# Side-chain swaps in a minibinder against cytochrome c4

The surface covered on cytochrome c4, from a Gammaproteobacteria bacterium, was a patchwork of helices and loops. Alanine, glycine and proline made up much of it, interspersed with larger hydrophobic and charged side chains. A 73-residue minibinder lay across it with an N-terminal loop and three helices.

Target sequence: MSSFVLMSAGALVMASISPPEEAPRGDPEAGQAVAATCIACHGSDGRGIGPEYPNLGGQHYSYLLKQLRAFKSGDRQAILMMGQVEHLSDQQLMDLAAFYADQPIAEGTAEAAAEQLELGERIYRAGIANKGVAACIACHSPSGRGNGPAAYPMLTGQPEQYTVLQLKAYRDGERETDADMGGVMRGVAQNMNDREIEAVAAYIRGLH

Starting binder sequence: VLRYRVTPEEFYRRYKENPYETIAKSLLIMQRFANRNIKDDEQLEKIKRVFEPTFEYWDERYGFKFDIPKFFN

Nothing was measured experimentally: both the structures and the effects on binding were computational predictions. Each variant was made from the running best, initially the starting binder, and compared with it. All swaps were in the binder.

## Arg3→Leu/Ile23→Val/Ile29→Val/Met30→Gln

Arg3, in the N-terminal loop, formed a salt bridge with target Glu107. On helix 2, Ile23 touched target Ala138, Ile29 met target Gly132 and Ala134, and Met30 lay among target Ala134, Cys139, Val184 and Val188.

The variant ranked far worse and could not be placed reliably on the target. Losing a charge pair, shortening hydrophobic side chains and putting an amide into a nonpolar patch could each have contributed.

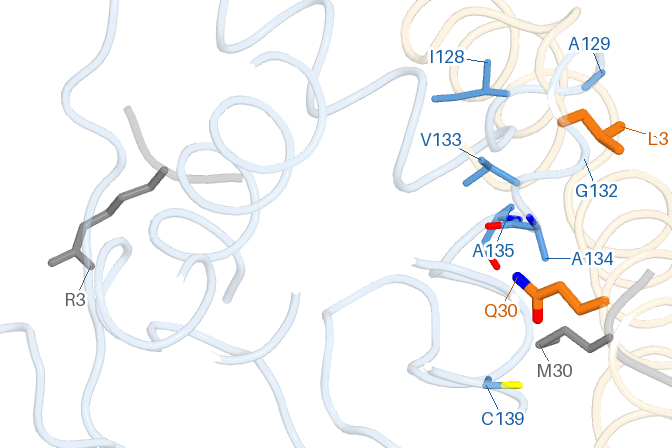
Met30→Gln and Arg3→Leu overlaid on the earlier pose with target Gly132, Ala134 and Cys139, showing old side chains in gray, new ones in orange and target residues in blue. Dashes in these pictures mark polar contacts in a single prediction; the text goes by what most predictions agree on, which may be fewer bonds.

## Leu2→Ala/Leu27→Ile/Ile29→Met/Tyr57→Leu

Leu2 rested against target Leu117 and shared a backbone hydrogen bond with target Ala110. Leu27 covered target Ala138, Ile29 met target Gly132 and Ala134, and Tyr57, on helix 3, lay over target Ser141 and Pro142.

Predicted affinity decreased sharply. Ala2 kept only the backbone bond, Ile27 merely grazed its partner, and Leu57 moved to target Asn147, while Met29 preserved the old contacts. Thinner packing at several sites probably outweighed a new hydrogen bond from binder Tyr15 to target Arg125.

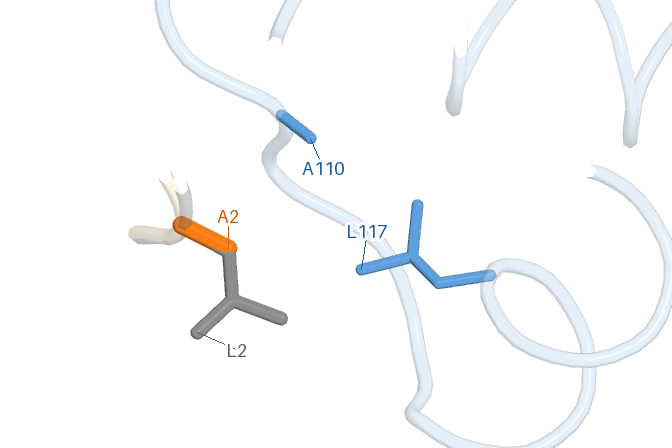
Leu2→Ala beside target Ala110 and Leu117.

## Tyr12→Phe

Tyr12, on helix 1, had no lasting contact with the target.

Removing its hydroxyl was predicted to diminish binding. Phe12 found no partner either, and binder Ala34 lost touch with target Gly182. The contacts offered no clear explanation.

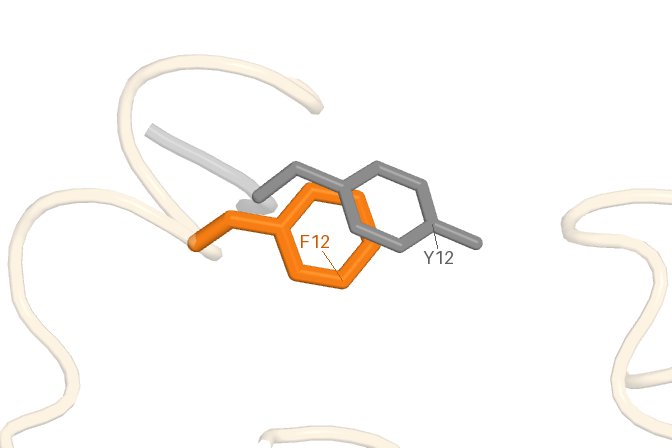
Tyr12→Phe, with no target residue near enough to be drawn.

## Phe11→Met/Tyr15→Lys/Phe33→Pro/Phe51→Tyr

Phe11 and Tyr15, on helix 1, touched target Ile137 and Arg125, respectively. Phe33, on helix 2, spread over target Gly183, Arg186, Gly187 and Gln190, while Phe51, on helix 3, met target Met181.

This combination ranked worse. Met11 shifted to target Arg125 and Pro142, and Lys15 kept its partner, but Tyr51 made only glancing contacts and Pro33 none that lasted. Binder Ala34 and Asn37 also let go of target Gly182, suggesting that proline disturbed the end of helix 2.

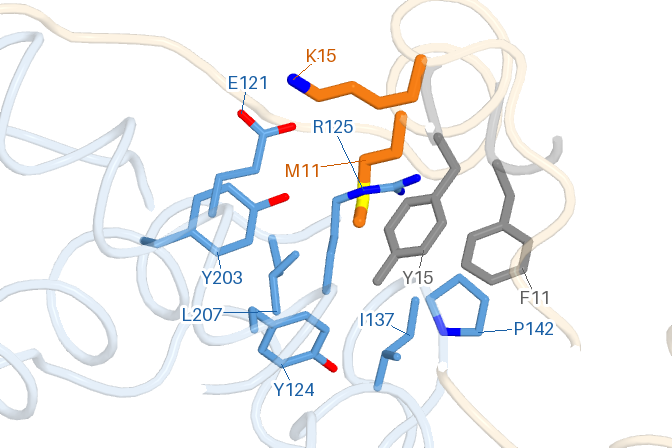
Tyr15→Lys and Phe11→Met near target Arg125, Ile137 and Pro142.

## Leu2→Phe/Phe33→Trp/Ala34→Asp/Val50→Ile

Leu2 contacted target Ala110 and Leu117, and Phe33 covered the surface around target Gly187. Ala34 sat against target Gly182, and Val50, on helix 3, against target Met181.

Predicted affinity was much lower, and no dependable binding pose emerged. Larger rings may have crowded the interface, or aspartate may have been poorly hydrated against the target's backbone.

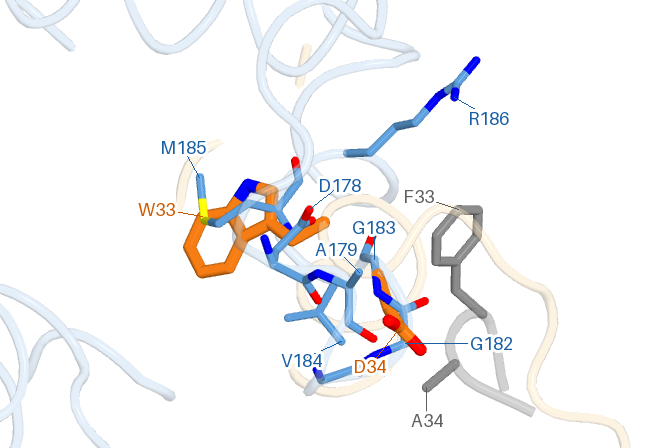
Phe33→Trp and Ala34→Asp overlaid on the earlier pose near target Met181, Gly182 and Gly183.

## Leu2→Ile/Arg36→His/Thr54→Tyr/Tyr62→Met

Leu2 lay by target Ala110 and Leu117, whereas Arg36, on helix 2, had no regular partner. On helix 3, Thr54 hydrogen-bonded to target Tyr152, and Tyr62 leaned on target Pro142.

These swaps were expected to reduce affinity greatly, and the binder's placement became uncertain. One plausible cause was a bulky tyrosine in a space that suited threonine, though that swap was never tested alone.

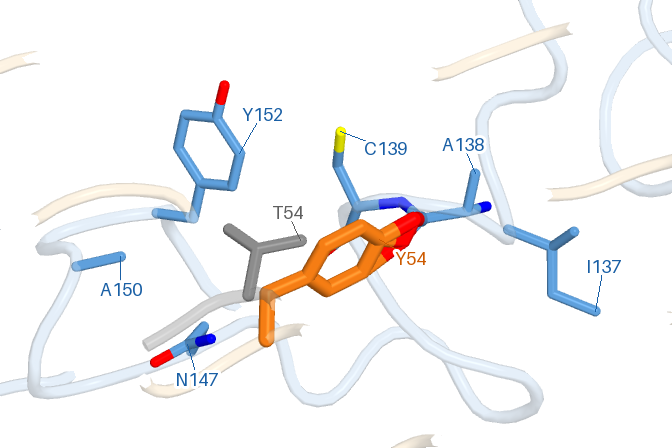
Thr54→Tyr among target Ala138, Asn147, Ala150 and Tyr152.

## Leu2→Arg/Pro19→Tyr/Phe33→Tyr/Val50→Lys

Leu2 contacted target Ala110 and Leu117, Phe33 covered the patch around target Gly187, and Val50 touched target Met181. Pro19, at the start of helix 2, had no consistent contact.

The variant ranked better and became the running best. Arg2 preserved leucine's contacts, Tyr19 reached target Arg125, and Tyr33 stayed over target Gly183, Gly187 and Gln190. Lys50 kept valine's contact and added a salt bridge to target Asp180, illustrating how lysine can pack with its stem and pair with its tip. Together these gains may have outweighed a lost salt bridge between binder Arg14 and target Glu121.

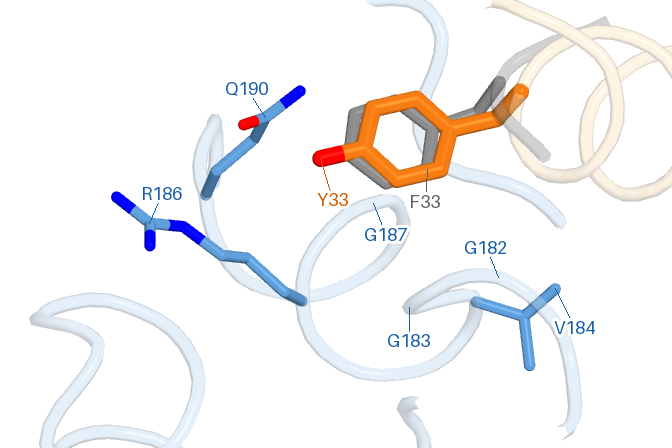
Phe33→Tyr with target Gly183, Arg186, Gly187 and Gln190.

## Pro53→Leu

Pro53, on helix 3, touched target Pro149 and Ala150, and its backbone hydrogen-bonded to target Asn147.

Predicted affinity was essentially unchanged, so proline stayed. Leu53 reproduced those interactions, suggesting that either nonpolar side chain could serve here.

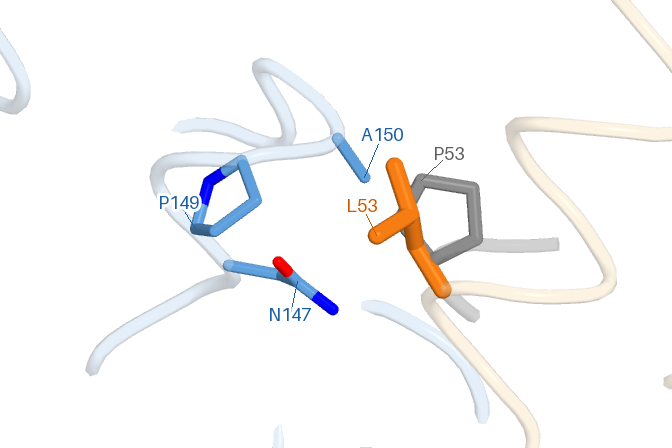
Pro53→Leu beside target Asn147, Pro149 and Ala150.

## Val1→Met/Tyr4→Ile/Met30→Val/Asn37→Gly

Val1 touched target Thr109 and Glu111. Tyr4 lay against target Ala110, Tyr203, Gly206 and Leu207, with backbone hydrogen bonds to target Gly206 and His208. Met30 reached target Ala134, Cys139 and Val188, while Asn37, in a loop, no longer had a stable partner.

Predicted affinity increased, and all four swaps entered the running best. Met1 kept the old contacts, Ile4 kept all but target Ala110, and Gly37 stayed free. Val30 settled against target Val184, as did binder Phe51. Compact branched side chains may have allowed a closer fit, but no single swap could be credited.

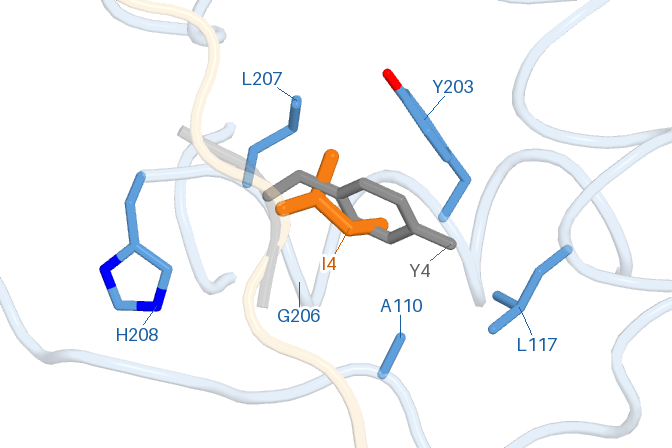
Tyr4→Ile near target Tyr203, Gly206, Leu207 and His208.

## Ile29→Leu

Ile29 rested on target Gly132 and Ala134.

The variant ranked about level with the running best and was not kept. Leu29 touched the same residues, so the position of the side-chain branch apparently mattered little.

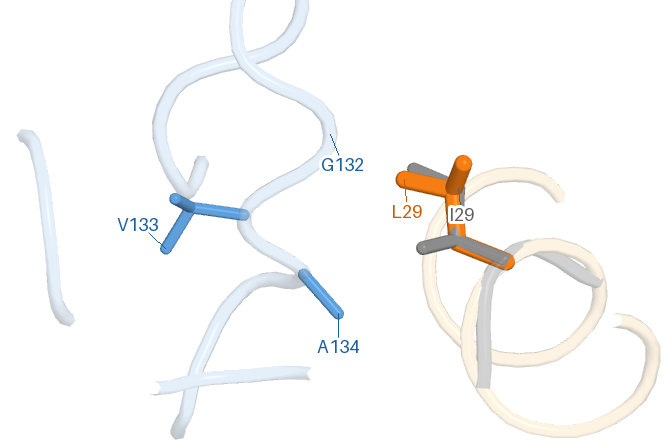
Ile29→Leu beside target Gly132, Val133 and Ala134.

## Leu27→Glu

Leu27, midway along helix 2, covered target Ala138.

This single swap was predicted to diminish binding severely, leaving no trustworthy pose. Burying a carboxylate against alanine would strip away its water without offering a countercharge, a likely reason for the loss.

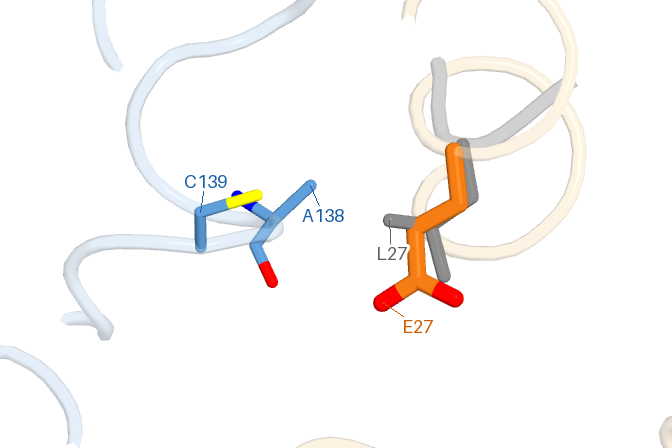
Leu27→Glu with target Ala138 and Cys139.

## Arg2→Glu/Ile4→Met/Val30→Asn/Lys50→Leu

Arg2 paired with the backbone of target Ala110, and Ile4 nestled against target Tyr203, Gly206 and Leu207. Val30 touched target Val184, and Lys50 formed its salt bridge with target Asp180.

The result ranked far worse, with no reliable model of the complex. Leucine could not replace the salt bridge, and asparagine, like glutamine earlier, may have been too polar for position 30.

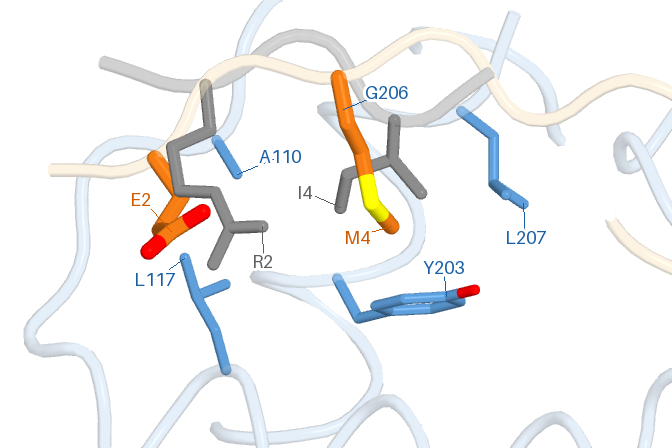
Ile4→Met and Arg2→Glu overlaid on the earlier pose near target Ala110, Leu117 and Tyr203.

## Ile4→Tyr/Phe11→Tyr/Asn18→Pro/Asp59→Lys

Ile4 held the target's C-terminal end, and Phe11 touched target Ile137 and Pro142. Neither Asn18, in a loop, nor Asp59, on helix 3, had a persistent partner.

Predicted affinity hardly moved, and the running best stood. The pose shifted, however: Tyr4 met target Ala114 and Leu117, Tyr11 met target Tyr203, and Pro18 met target Pro142, while Lys59 stayed free. These contacts may have offset those lost, including the hold of binder Met1 and Arg2.

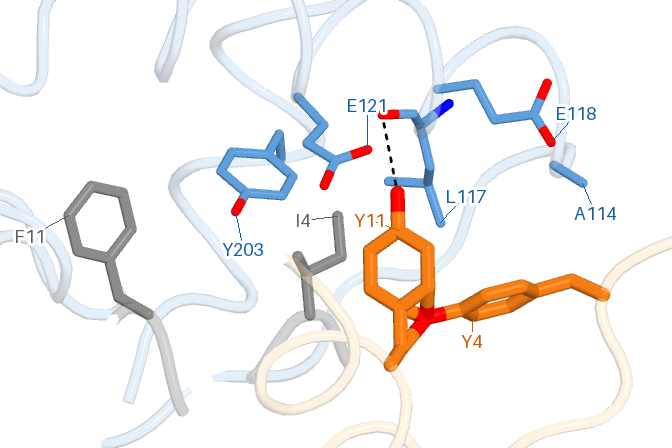
Ile4→Tyr and Phe11→Tyr near target Ala114, Leu117 and Tyr203, with the old binder overlaid on the new pose.

## Val6→Glu

Val6, in the loop before helix 1, touched target Pro142.

The swap was expected to enhance affinity and was carried forward. Glu6 hydrogen-bonded through its backbone to target Arg125, although its charge lay near the like-charged target Glu121. Binder Pro8 gained target Ile137 and Pro142, while binder Phe11 left target Ile137 and met target Glu121. The benefit may therefore have come from reseating helix 1.

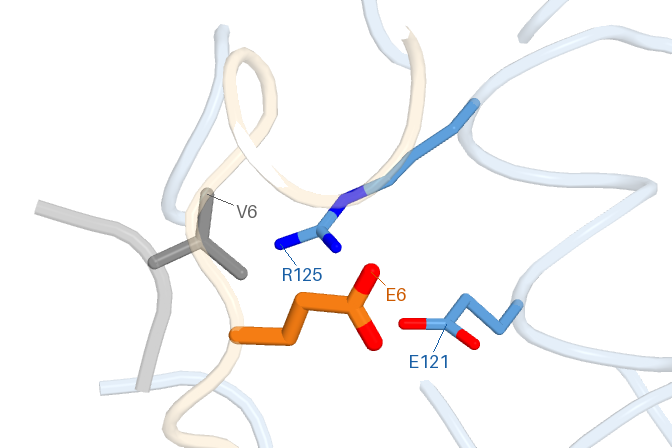
Val6→Glu beside target Glu121 and Arg125, with the old binder overlaid on the new pose.

## Arg3→Glu/Phe11→Trp/Ile29→Glu/Lys50→Glu

Arg3 hydrogen-bonded to target His208, and Phe11 lay along target Glu121, Arg122, Arg125 and Ala126. Ile29 covered target Gly132 and Ala134, and Lys50 paired with target Asp180.

A steep decrease in predicted affinity followed, and the pose was unresolved. Glu50 would probably have repelled target Asp180, and Glu29 would have faced a nonpolar patch, though the other swaps may also have mattered.

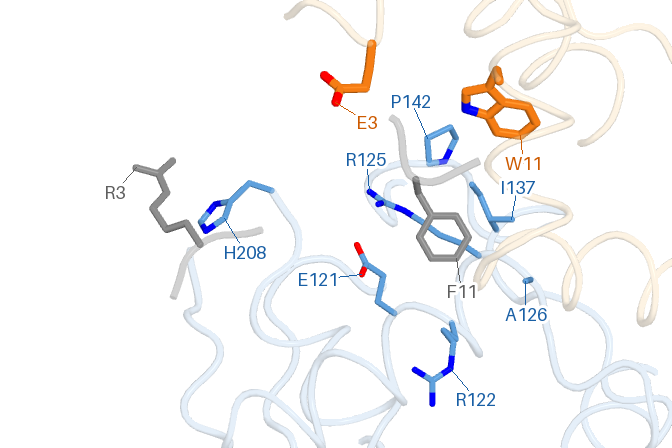
Phe11→Trp and Arg3→Glu overlaid on the earlier pose near target Glu121, Arg125 and His208.

## Glu6→Gln/Val30→Met/Pro53→Val/Thr54→Ser

Glu6 bonded through its backbone to target Arg125, and Val30 touched target Val184. Pro53 contacted target Asn147, Pro149 and Ala150, while Thr54 both touched and hydrogen-bonded to target Tyr152.

The variant ranked much worse and was dropped, even though Gln6 hydrogen-bonded to target Arg125, Pro142 and Tyr203 and Met30 reached further. Val53 retained only target Pro149, Ser54 kept only its hydrogen bond, and binder Pro8 lost its contacts. The new interactions apparently could not repay the looser fit elsewhere.

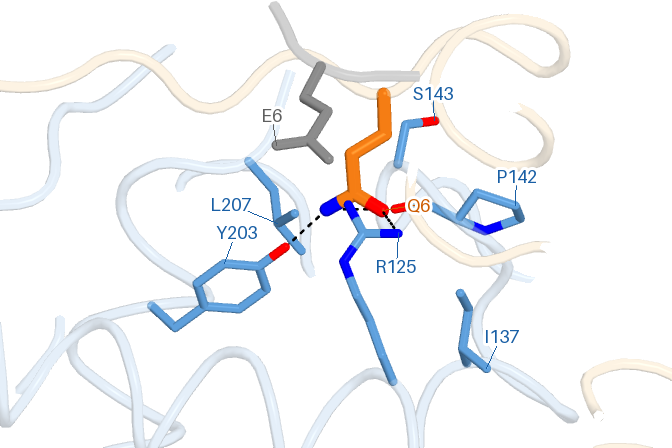
Glu6→Gln near target Arg125, Pro142 and Tyr203, with the old binder overlaid on the new pose.

## The final design and what the target wants

The overall best was the Val6→Glu variant, which also carried Leu2→Arg/Pro19→Tyr/Phe33→Tyr/Val50→Lys and Val1→Met/Tyr4→Ile/Met30→Val/Asn37→Gly. It ranked far better than the start, with a confidently predicted interface.

Final binder sequence: MRRIRETPEEFYRRYKENYYETIAKSLLIVQRYANRGIKDDEQLEKIKRKFEPTFEYWDERYGFKFDIPKFFN

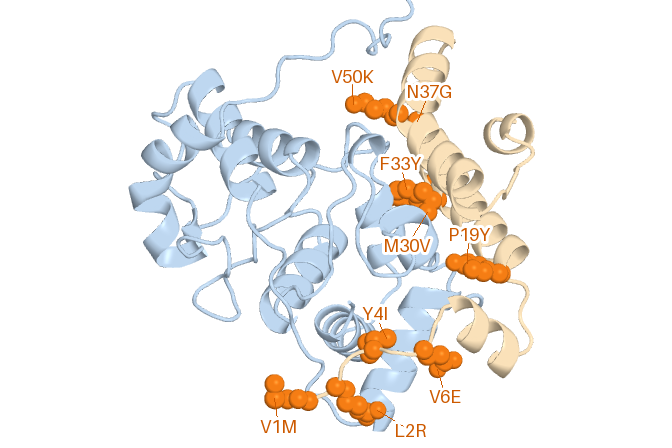
The final complex, with the target in pale blue, the binder in pale orange and side chains that differ from the start as orange spheres.

The predictions favored a binder whose N-terminal loop paired its backbone with target Ala110 and Gly206, with a hydrophobic side chain at position 4. They also favored Glu6, with Pro8 against target Ile137 and Pro142, and tyrosine over phenylalanine at position 12.

On helix 2, the preferred designs kept positions 23, 27, 29 and 30 nonpolar and laid an aromatic ring at 33 over the target's glycines. On helix 3, they paired Lys50 with target Asp180, set Phe51 on target Met181 and Thr54 on target Tyr152, and surrounded target Pro142 with Tyr57, Tyr62 and the never-varied Trp58. Leucine was tolerated at 29 and 53.

The clearest thing to avoid was a negative charge at position 27. Amides at 30, proline at 33, acids at 29, 34 or 50, and a bulky ring at 54 also looked unfavorable in the predictions, but only in combination with other swaps.